Client: The target is an RNA-binding S4 domain-containing protein from Bacteria, and the sequence may be one domain of it: MSQINLVEITTEYIELNKFLKFENLVESGGHAKLVIADGQVRLNGKVVVQTRRKVRDGDIVTLAGEQYQIVVVEK
The starting binder is an 89-residue minibinder: SNEELFEILKEIVEKFAKKYGVKSADEIIKEIEKYRGDARMMVAVAIVEMQEKVDPELPPGVDAMFRTLAMSNGNISDEDVKTILDFLQ

Predicted structure:
């Protein structure tokens, strides 16, 4: 069974490109933008190419066969 | 071919810039040109550069245009080119 990696954030949202960089899924911010624009990332099952797409509580990001679910936590 | 793709992307960028008031189409085109040897990279760079010229929330239809470009994998069909250019007109 595949697992969903839970990623906690303390803000209402995180931009997709920053999420990839924060989680060390890419080498740099520039790399994050290209990976997204190349169509390699899915958000809730749908290919997303908007590099600054806002990702919110409950969203599932898929990259390289791994799934990451965003969990907003209270401070 | 990469030459045809570059010319297609150049036209797309020029029409995008006109439609959305982007002042630096030539700078975008120069950036794309750096990757003329790599069709997928040229398309990805074009998307990145055009996106950075609009607000974080893309105008209606622009997200679909970028997705069409991205899913071409560097090989944009004549039909998709026509659809994109008509949208940008």
């Amino acid at each position: 069974m595949s697992q969903i990696n839970l990623v906690e954030i303390t803000t209402e949202y995180i931009e997709l490109n920053k999420f990839l960089k924060f989680e060390n899924l890419v080498e740099s911010g520039g790399h994050a933008k290209l990976v997204i624009a190349d169509g390699q990332v899915r958000l809730n099952g749908k290919v997303v190419v908007q590099t600054r797409r806002k990702v919110r509580d409950g969203d599932i990001v898929t990259l390289a066969g791994e799934q990451y679910q965003i969990v907003v936590v209270e401070k | 071919s990469n030459e045809e793709l570059f010319e297609i992307l150049k036209e797309i960028v020029e029409k995008f810039a006109k439609k959305y008031g982007v002042k630096s189409a030539d700078e975008i085109i120069k950036e794309i040109e750096k990757y003329r040897g790599d069709a997928r990279m040229m398309v990805a760079v074009a998307i990145v550069e055009m996106q950075e010229k609009v607000d974080p929330e893309l105008p209606p239809g622009v997200d679909a245009m970028f997705r069409t470009l991205a899913m071409s994998n560097g090989n944009i069909s004549d039909e998709d080119v026509k659809t994109i250019l008509d949208f940008l007109q």
Where on the target does it sit?

Consultant: On a patch built from the target's helical residues Lys33, Leu34, Ala37 and Asp38, plus loop residues Gly39, Gln40, Lys46, Val47 and Val49 to Arg52. Every structure and every effect on binding discussed here is computed, a presumably reasonable guess from a structure prediction model rather than a measurement.

Client: What holds the starting design there?

Consultant: Mostly the binder's helix 3. Its Arg40 forms a salt bridge with the target's Asp38, and its Glu52 forms one with the target's Lys33. Between them, binder residues Met41, Ala44, Ile47 and Val48 cover the target's Leu34, Ala37 and nearby side chains, while Gln51 hydrogen-bonds to the target's Val49 and Thr51. The loop after helix 3 reaches the target's Gln50, Arg52 and Lys54, and Arg67 on helix 4 hydrogen-bonds to the backbone of the target's Val47, despite lying near the like-charged Lys46.

Client: Take R40Y/A44S/I47V/E52V first, all on helix 3. What does this variant do?

Consultant: It replaces both salt-bridging residues, Arg40 and Glu52, along with Ala44, which sits against the target's Ala37 and Asp38, and Ile47, which sits against Ala37. The variant is predicted to be strongly deleterious, so the starting design remains the working design. The model finds no placement it trusts, so there are no new contacts to read. Losing two charged partners is a plausible reason, but the four edits can't be separated.

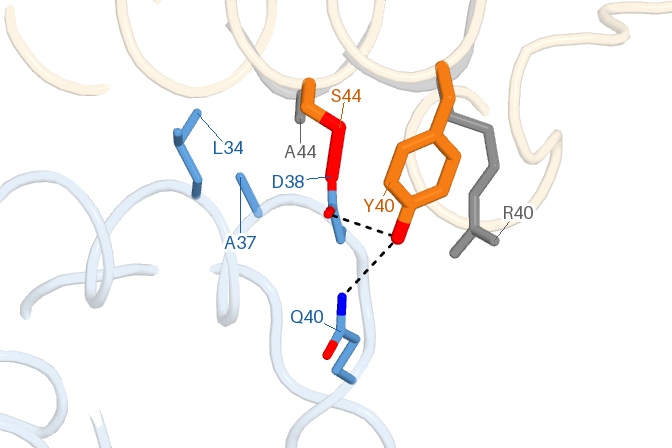
R40Y and A44S near the target's Leu34, Ala37, Asp38 and Gln40, with old side chains gray, new ones orange and target residues blue. Dashes in these pictures mark polar contacts in a single prediction; the discussion ignores those that don't recur across predictions.

Client: Next is L58Y, in the loop after helix 3. Does tyrosine suit that position?

Consultant: Leu58 rests against the target's Gln50. The edit outperforms the working design in silico by a wide margin and is carried forward. Tyr58 still rests against Gln50, while the binder's Pro56 loses its contact with the target's Arg52. A tyrosine has both a broad ring and a polar hydroxyl, which may suit a polar neighbor like glutamine better than a purely greasy leucine does.

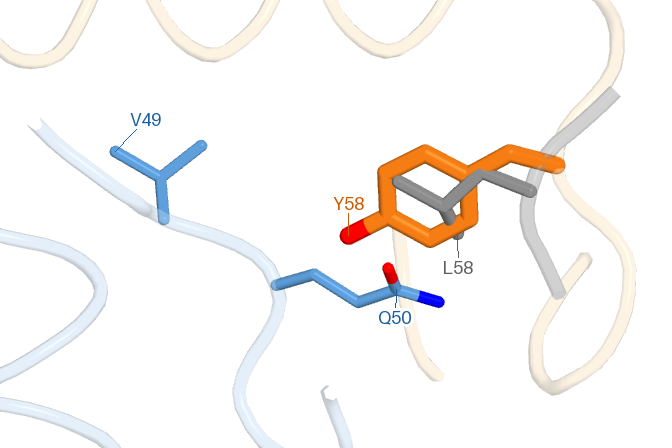
L58Y beside the target's Val49 and Gln50.

Client: What about I47V/V48F/F66V/A70Y, which spans helices 3 and 4?

Consultant: In the working design, Ile47 lies on the target's Ala37 and Val48 on Lys33 and Leu34. Phe66 only grazes the target's Val49, and Ala70 is lightly in touch with Ala37, Asp38, Gly39 and Val49. Predicted binding is far weaker, and the variant is dropped. No dependable pose comes back. Three of the four positions change size considerably, so a disturbed fit is a fair inference, though no single edit can be blamed.

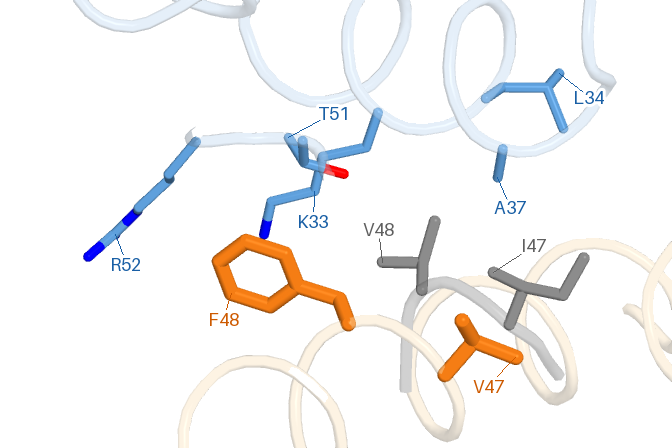
I47V and V48F near the target's Lys33, Leu34, Ala37, Thr51 and Arg52.

Client: Then Q51Y alone, on helix 3. How does it fare?

Consultant: Gln51 uses its side chain to hydrogen-bond to the backbone of the target's Val49 and Thr51, and to the Thr51 side chain as well. The edit ranks far lower in silico, so the working design keeps its glutamine. The model can't place this variant with confidence. Tyrosine is much larger and lacks glutamine's amide, so it probably can't replace those hydrogen bonds.

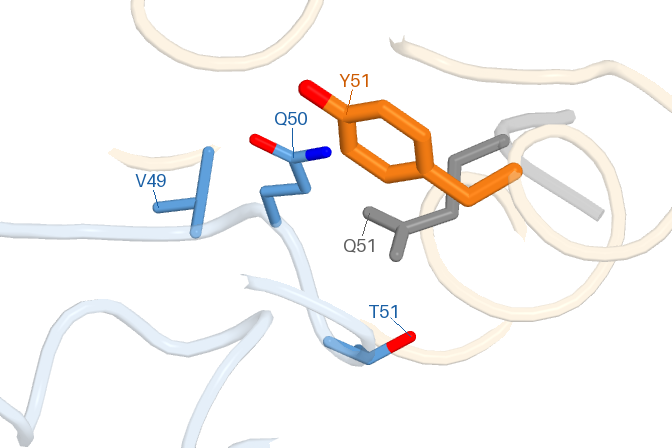
Q51Y beside the target's Val49, Gln50 and Thr51.

Client: And R40S/Q51L/D63E/R67Q?

Consultant: Three of these residues have clear jobs: Arg40 bridges to the target's Asp38, Gln51 hydrogen-bonds around Val49 and Thr51, and Arg67 hydrogen-bonds to the backbone of Val47. Asp63, on helix 4, only brushes Val49. The variant is expected to reduce affinity severely and is set aside. Its pose is not trustworthy. The edits remove a charge partner and a hydrogen-bonding side chain together, which may be the cause, but the share of each is unknown.

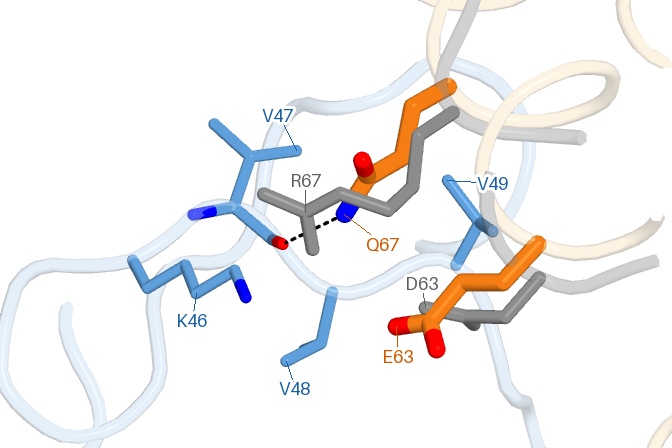
D63E and R67Q near the target's Lys46, Val47, Val48 and Val49.

Client: V45S puts a small polar residue on helix 3. Good or bad?

Consultant: Val45 has only a marginal contact with the target's Leu34. The edit is predicted to be beneficial, a plain gain, and it joins the working design. Ser45 touches Leu34 just as lightly. Elsewhere, the binder's Pro56 regains its backbone hydrogen bond to Gln50 and its contact with Arg52, and Met71 now reaches Val47. Since the valine was contributing little, a polar residue may cost nothing here; why it should help is less clear.

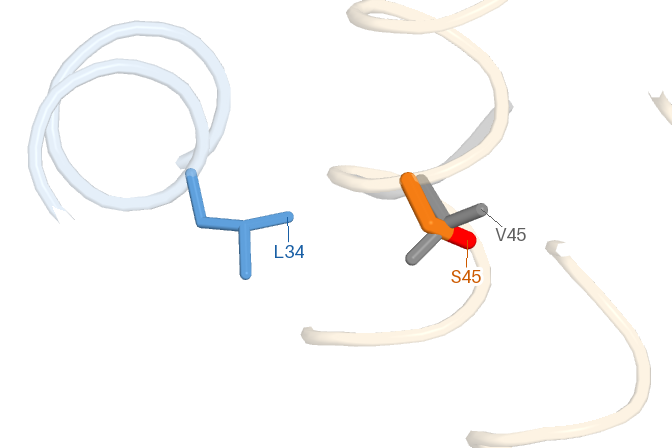
V45S beside the target's Leu34.

Client: Does E57W improve the loop by adding a large aromatic?

Consultant: Glu57 forms a salt bridge with the target's Lys54. With tryptophan there, predicted binding is weaker, and the edit is not kept. Trp57 finds no lasting contact on the target, and the binder's Pro56 loses its hold on Gln50 and Arg52. The likely reason is that the edit gives up a negative charge facing a lysine and gets nothing for its bulk.

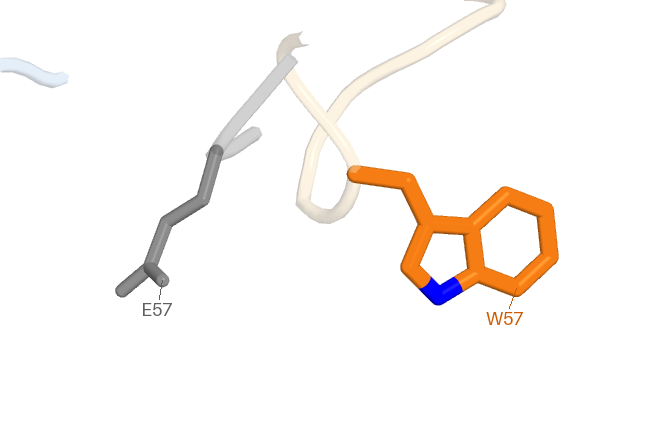
E57W, with the old binder laid onto the new pose and no target residue close enough to be drawn.

Client: The next variant, E3D/P56H/E57S/F87Y, also touches that loop. What happens?

Consultant: Glu3 on helix 1 and Phe87 on helix 5 have no steady contact with the target. Pro56 hydrogen-bonds through its backbone to Gln50 and lies on Arg52, and Glu57 bridges to Lys54. The variant outperforms the working design in silico, so all four edits are carried forward. None of the new residues holds the target steadily. Instead, the binder's neighboring Asp55 gains a salt bridge with Arg52, while Met71 loses Val47. That new charge pairing may offset the lost contacts, but the gain belongs to the four edits jointly.

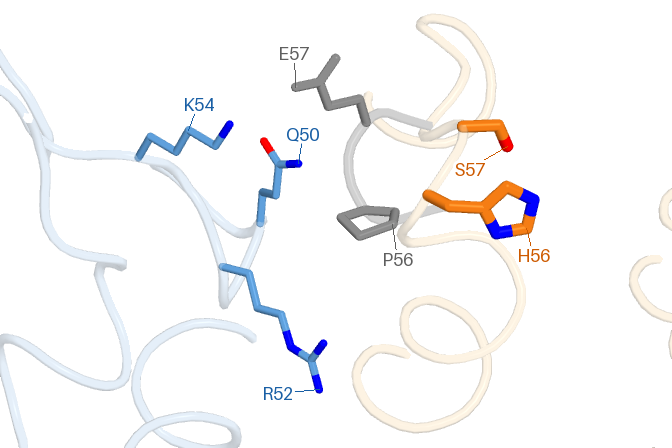
P56H and E57S near the target's Gln50, Arg52 and Lys54.

Client: N73G lies in the loop between helices 4 and 5. Does it matter?

Consultant: Asn73 makes no steady contact with the target. Even so, the edit is predicted to be strongly deleterious, and the working design keeps asparagine. Gly73 doesn't touch the target either, so the contacts don't explain the drop. Glycine makes a chain more flexible, and a looser loop within the binder is one possible reason.

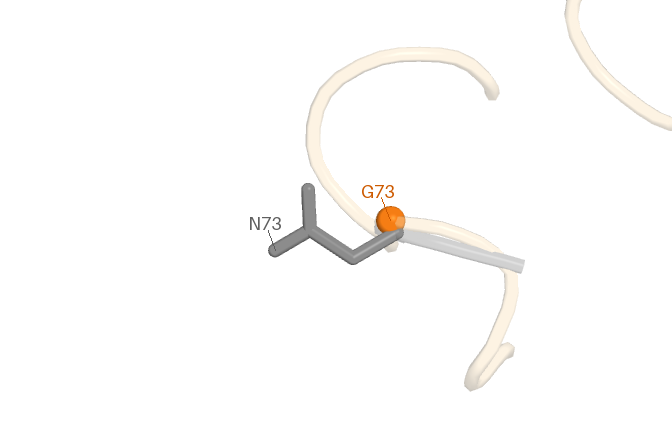
N73G, with no target residue close enough to be drawn.

Client: What does I47S do on helix 3?

Consultant: Ile47 lies against the target's Ala37. The edit underperforms in silico by a wide margin and is rejected. The binder settles in a different pose, where Ser47 merely skims the target's Lys21. Serine is smaller and polar, so it probably gives up the greasy contact that helps hold this helix in place.

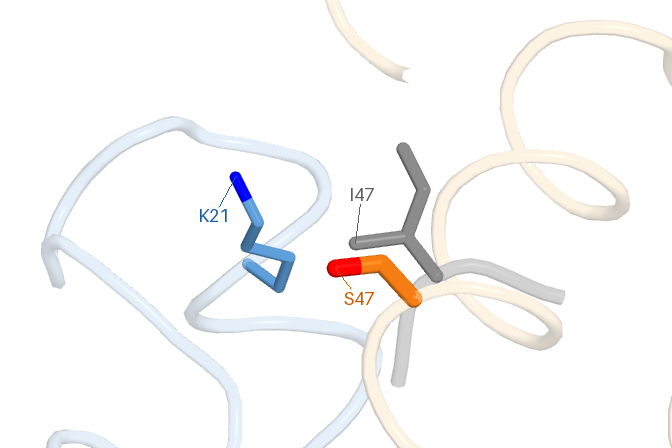
I47S, with the old binder laid onto the new pose, near the target's Lys21.

Client: Now H56D, which puts a negative charge near the target's Arg52. Does that pay off?

Consultant: His56 has no steady contact in the working design, and the binder's Asp55 already bridges to Arg52. The edit ranks far lower in silico, so histidine stays. Asp56 does form a salt bridge with Arg52, so the contacts alone don't account for the result. Two adjacent aspartates would repel each other, which may be part of the cost.

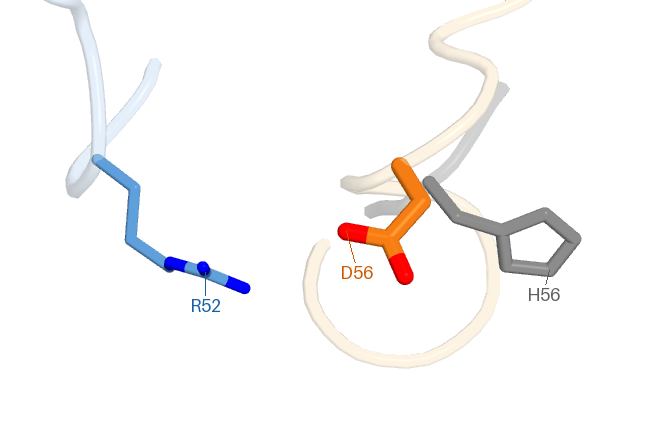
H56D beside the target's Arg52.

Client: D78E, on helix 5, keeps the charge and lengthens the side chain. Any effect?

Consultant: Asp78 doesn't steadily touch the target. The edit is expected to enhance affinity, a plain gain, and becomes part of the working design. Glu78 is equally out of reach. The binder's Arg40 now also lies against Asp38, but Tyr58 loses its firm contact with Gln50, and Arg67 loses its hydrogen bond to Val47. That mixed balance doesn't explain the improvement.

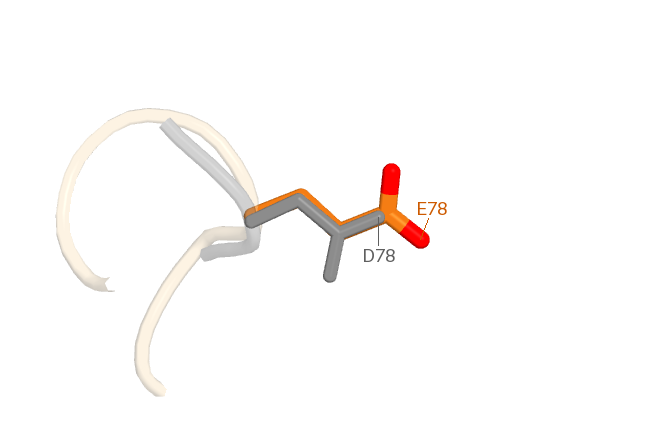
D78E, with no target residue close enough to be drawn.

Client: F66Y adds only a hydroxyl on helix 4. Is it tolerated?

Consultant: Phe66 just grazes the target's Val49. Despite the small change, predicted binding is far weaker, and the edit is discarded. Tyr66 grazes Val49 in the same way. The binder's Gln51, Tyr58 and Asp63 even gain contacts with Thr51 and Gln50, while Arg40 loses its packing on Asp38. The listed contacts don't explain so large a drop; the added polar group may simply be unwelcome in greasy surroundings.

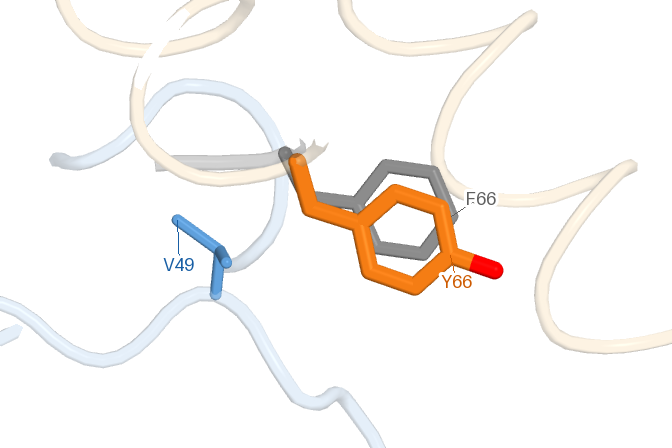
F66Y beside the target's Val49.

Client: How about V48Q, back on helix 3?

Consultant: Val48 covers the target's Leu34 and part of Lys33. The edit is predicted to be strongly deleterious, and valine is retained. The model offers no reliable pose. Glutamine is polar, so it is probably a poor replacement for a greasy side chain against leucine.

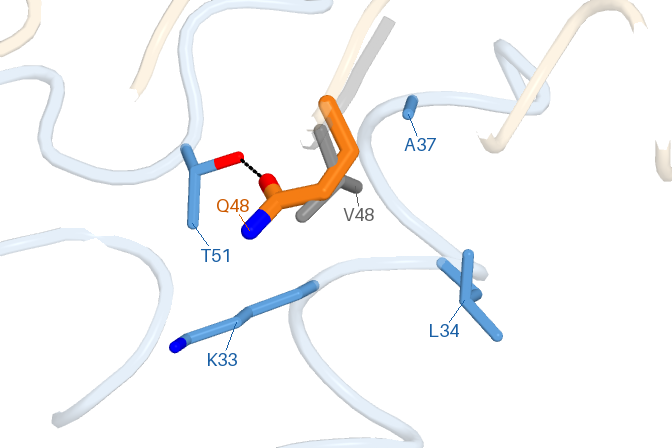
V48Q near the target's Lys33, Leu34, Ala37 and Thr51.

Client: And A70I, on helix 4?

Consultant: Ala70 sits close to the target's Ala37, Asp38, Gly39 and Val49 without pressing on any of them. The edit is expected to reduce affinity greatly, so alanine stays. The pose is no longer confident. Isoleucine is much bulkier, and there may be no room for it so near the target.

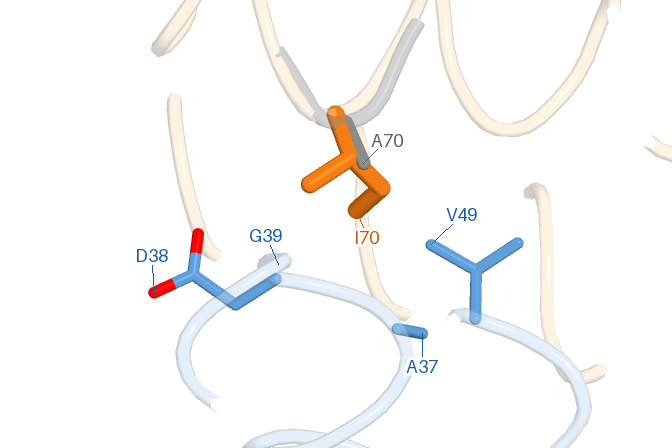
A70I, laid onto the earlier design's pose, near the target's Ala37, Asp38, Gly39 and Val49.

Client: What comes of E49L/Q51I/S57E/Y58D?

Consultant: Gln51 is the main contact here, hydrogen-bonding to the backbone of Val49 and to Thr51. Tyr58 touches Gln50 lightly, and Glu49 and Ser57 have no steady contact. The variant ranks far lower in silico and goes no further. Its placement is uncertain throughout. Isoleucine can't form glutamine's side-chain hydrogen bonds, a likely contributor, but the other three edits may matter too.

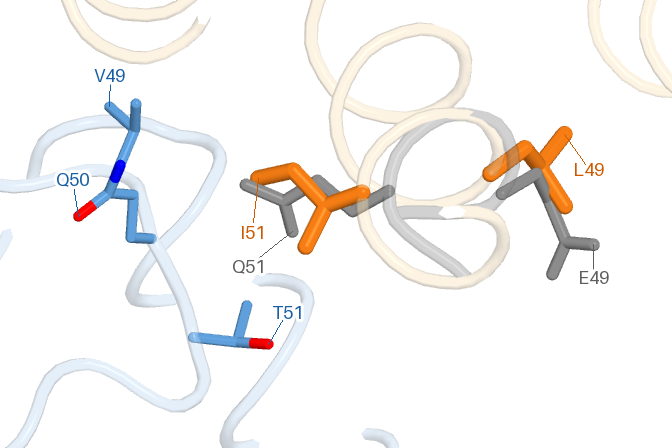
E49L and Q51I near the target's Val49, Gln50 and Thr51.

Client: F66K puts a positive charge on helix 4. Does it work?

Consultant: Phe66 still has only its glancing contact with Val49. The edit underperforms by a wide margin in silico, and the working design is unchanged. No confident pose is found. Swapping an aromatic ring for a charged chain probably removes greasy packing, perhaps within the binder itself.

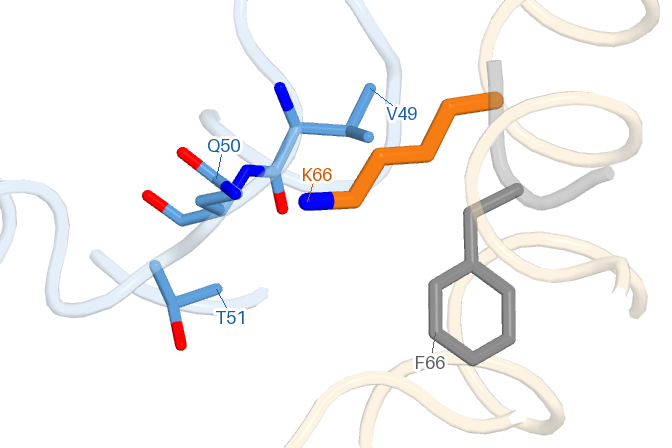
F66K, laid onto the earlier design's pose, near the target's Val49, Gln50 and Thr51.

Client: Could histidine stand in for glutamine, as in Q51H?

Consultant: Gln51 holds the backbone of Val49 and the side chain of Thr51. With histidine, predicted binding is much weaker, and glutamine stays. The model can't settle the variant's pose. Histidine can hydrogen-bond, but its ring has a different shape from glutamine's flexible amide chain, so it may not meet both partners.

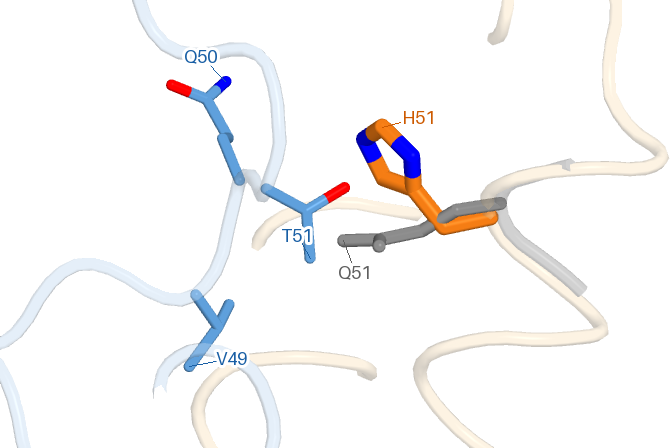
Q51H, laid onto the earlier design's pose, near the target's Val49, Gln50 and Thr51.

Client: Finally for this set of questions, I47L/E52S/R67K/A70S?

Consultant: Ile47 lies on Ala37, Glu52 bridges to Lys33, Arg67 rests on Val49 near the like-charged Lys46, and Ala70 sits lightly beside Ala37 and its neighbors. The variant is predicted to be strongly deleterious and is not adopted. Again the pose is unreliable. Serine can't replace glutamate's charge opposite Lys33, which may contribute, but the edits aren't separated.

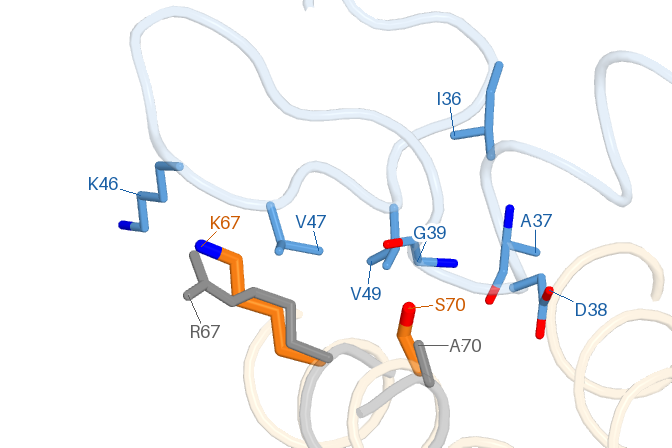
R67K and A70S, laid onto the earlier design's pose, near the target's Ile36, Ala37, Asp38, Gly39, Lys46, Val47 and Val49.

Client: So which design ranks highest overall?

Consultant: The one carrying E3D, V45S, P56H, E57S, L58Y, D78E and F87Y. It is predicted to bind far more strongly than the starting design, though whether it binds at all is unknown. Its sequence is: SNDELFEILKEIVEKFAKKYGVKSADEIIKEIEKYRGDARMMVASAIVEMQEKVDHSYPPGVDAMFRTLAMSNGNISEEDVKTILDYLQ

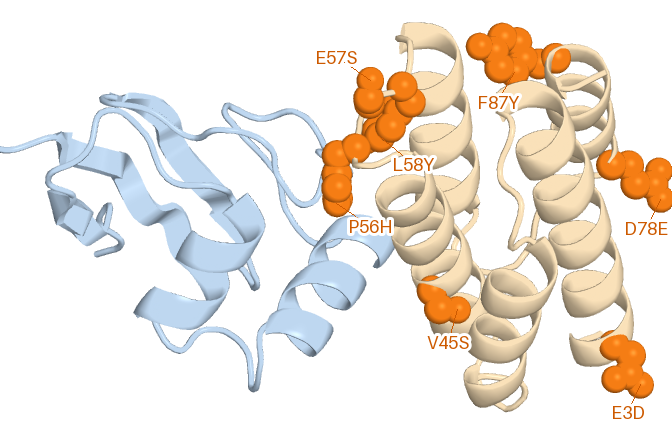
The whole final complex, with the target pale blue, the binder pale orange and the side chains that differ from the start as orange spheres.

Client: What does this target want from a binder?

Consultant: The predictions favor a helix that is greasy in the middle and charged at both ends. At binder positions 47 and 48, isoleucine and valine cover the target's Ala37, Leu34 and Lys33; a polar residue at either one, tested alone, ranks far lower. Arg40 facing Asp38 and Glu52 facing Lys33 look worth keeping, though they were only ever changed alongside other residues.

Position 51 calls for glutamine, which hydrogen-bonds to Val49 and Thr51. Tyrosine and histidine each fail there in silico on their own, and leucine and isoleucine fail within groups. On helix 4, the predictions favor phenylalanine at 66 over tyrosine or lysine, and a small alanine at 70 over isoleucine.

The loop leaves more freedom. Tyrosine at 58 is favored over leucine near Gln50, and Asp55 can pair with Arg52. A second aspartate at 56 is disfavored, as is tryptophan at 57. Contact with the target isn't everything, either: N73G is costly and D78E helpful, though neither residue touches it. The predictions therefore favor leaving the helix 3 core alone and looking for gains around its edges.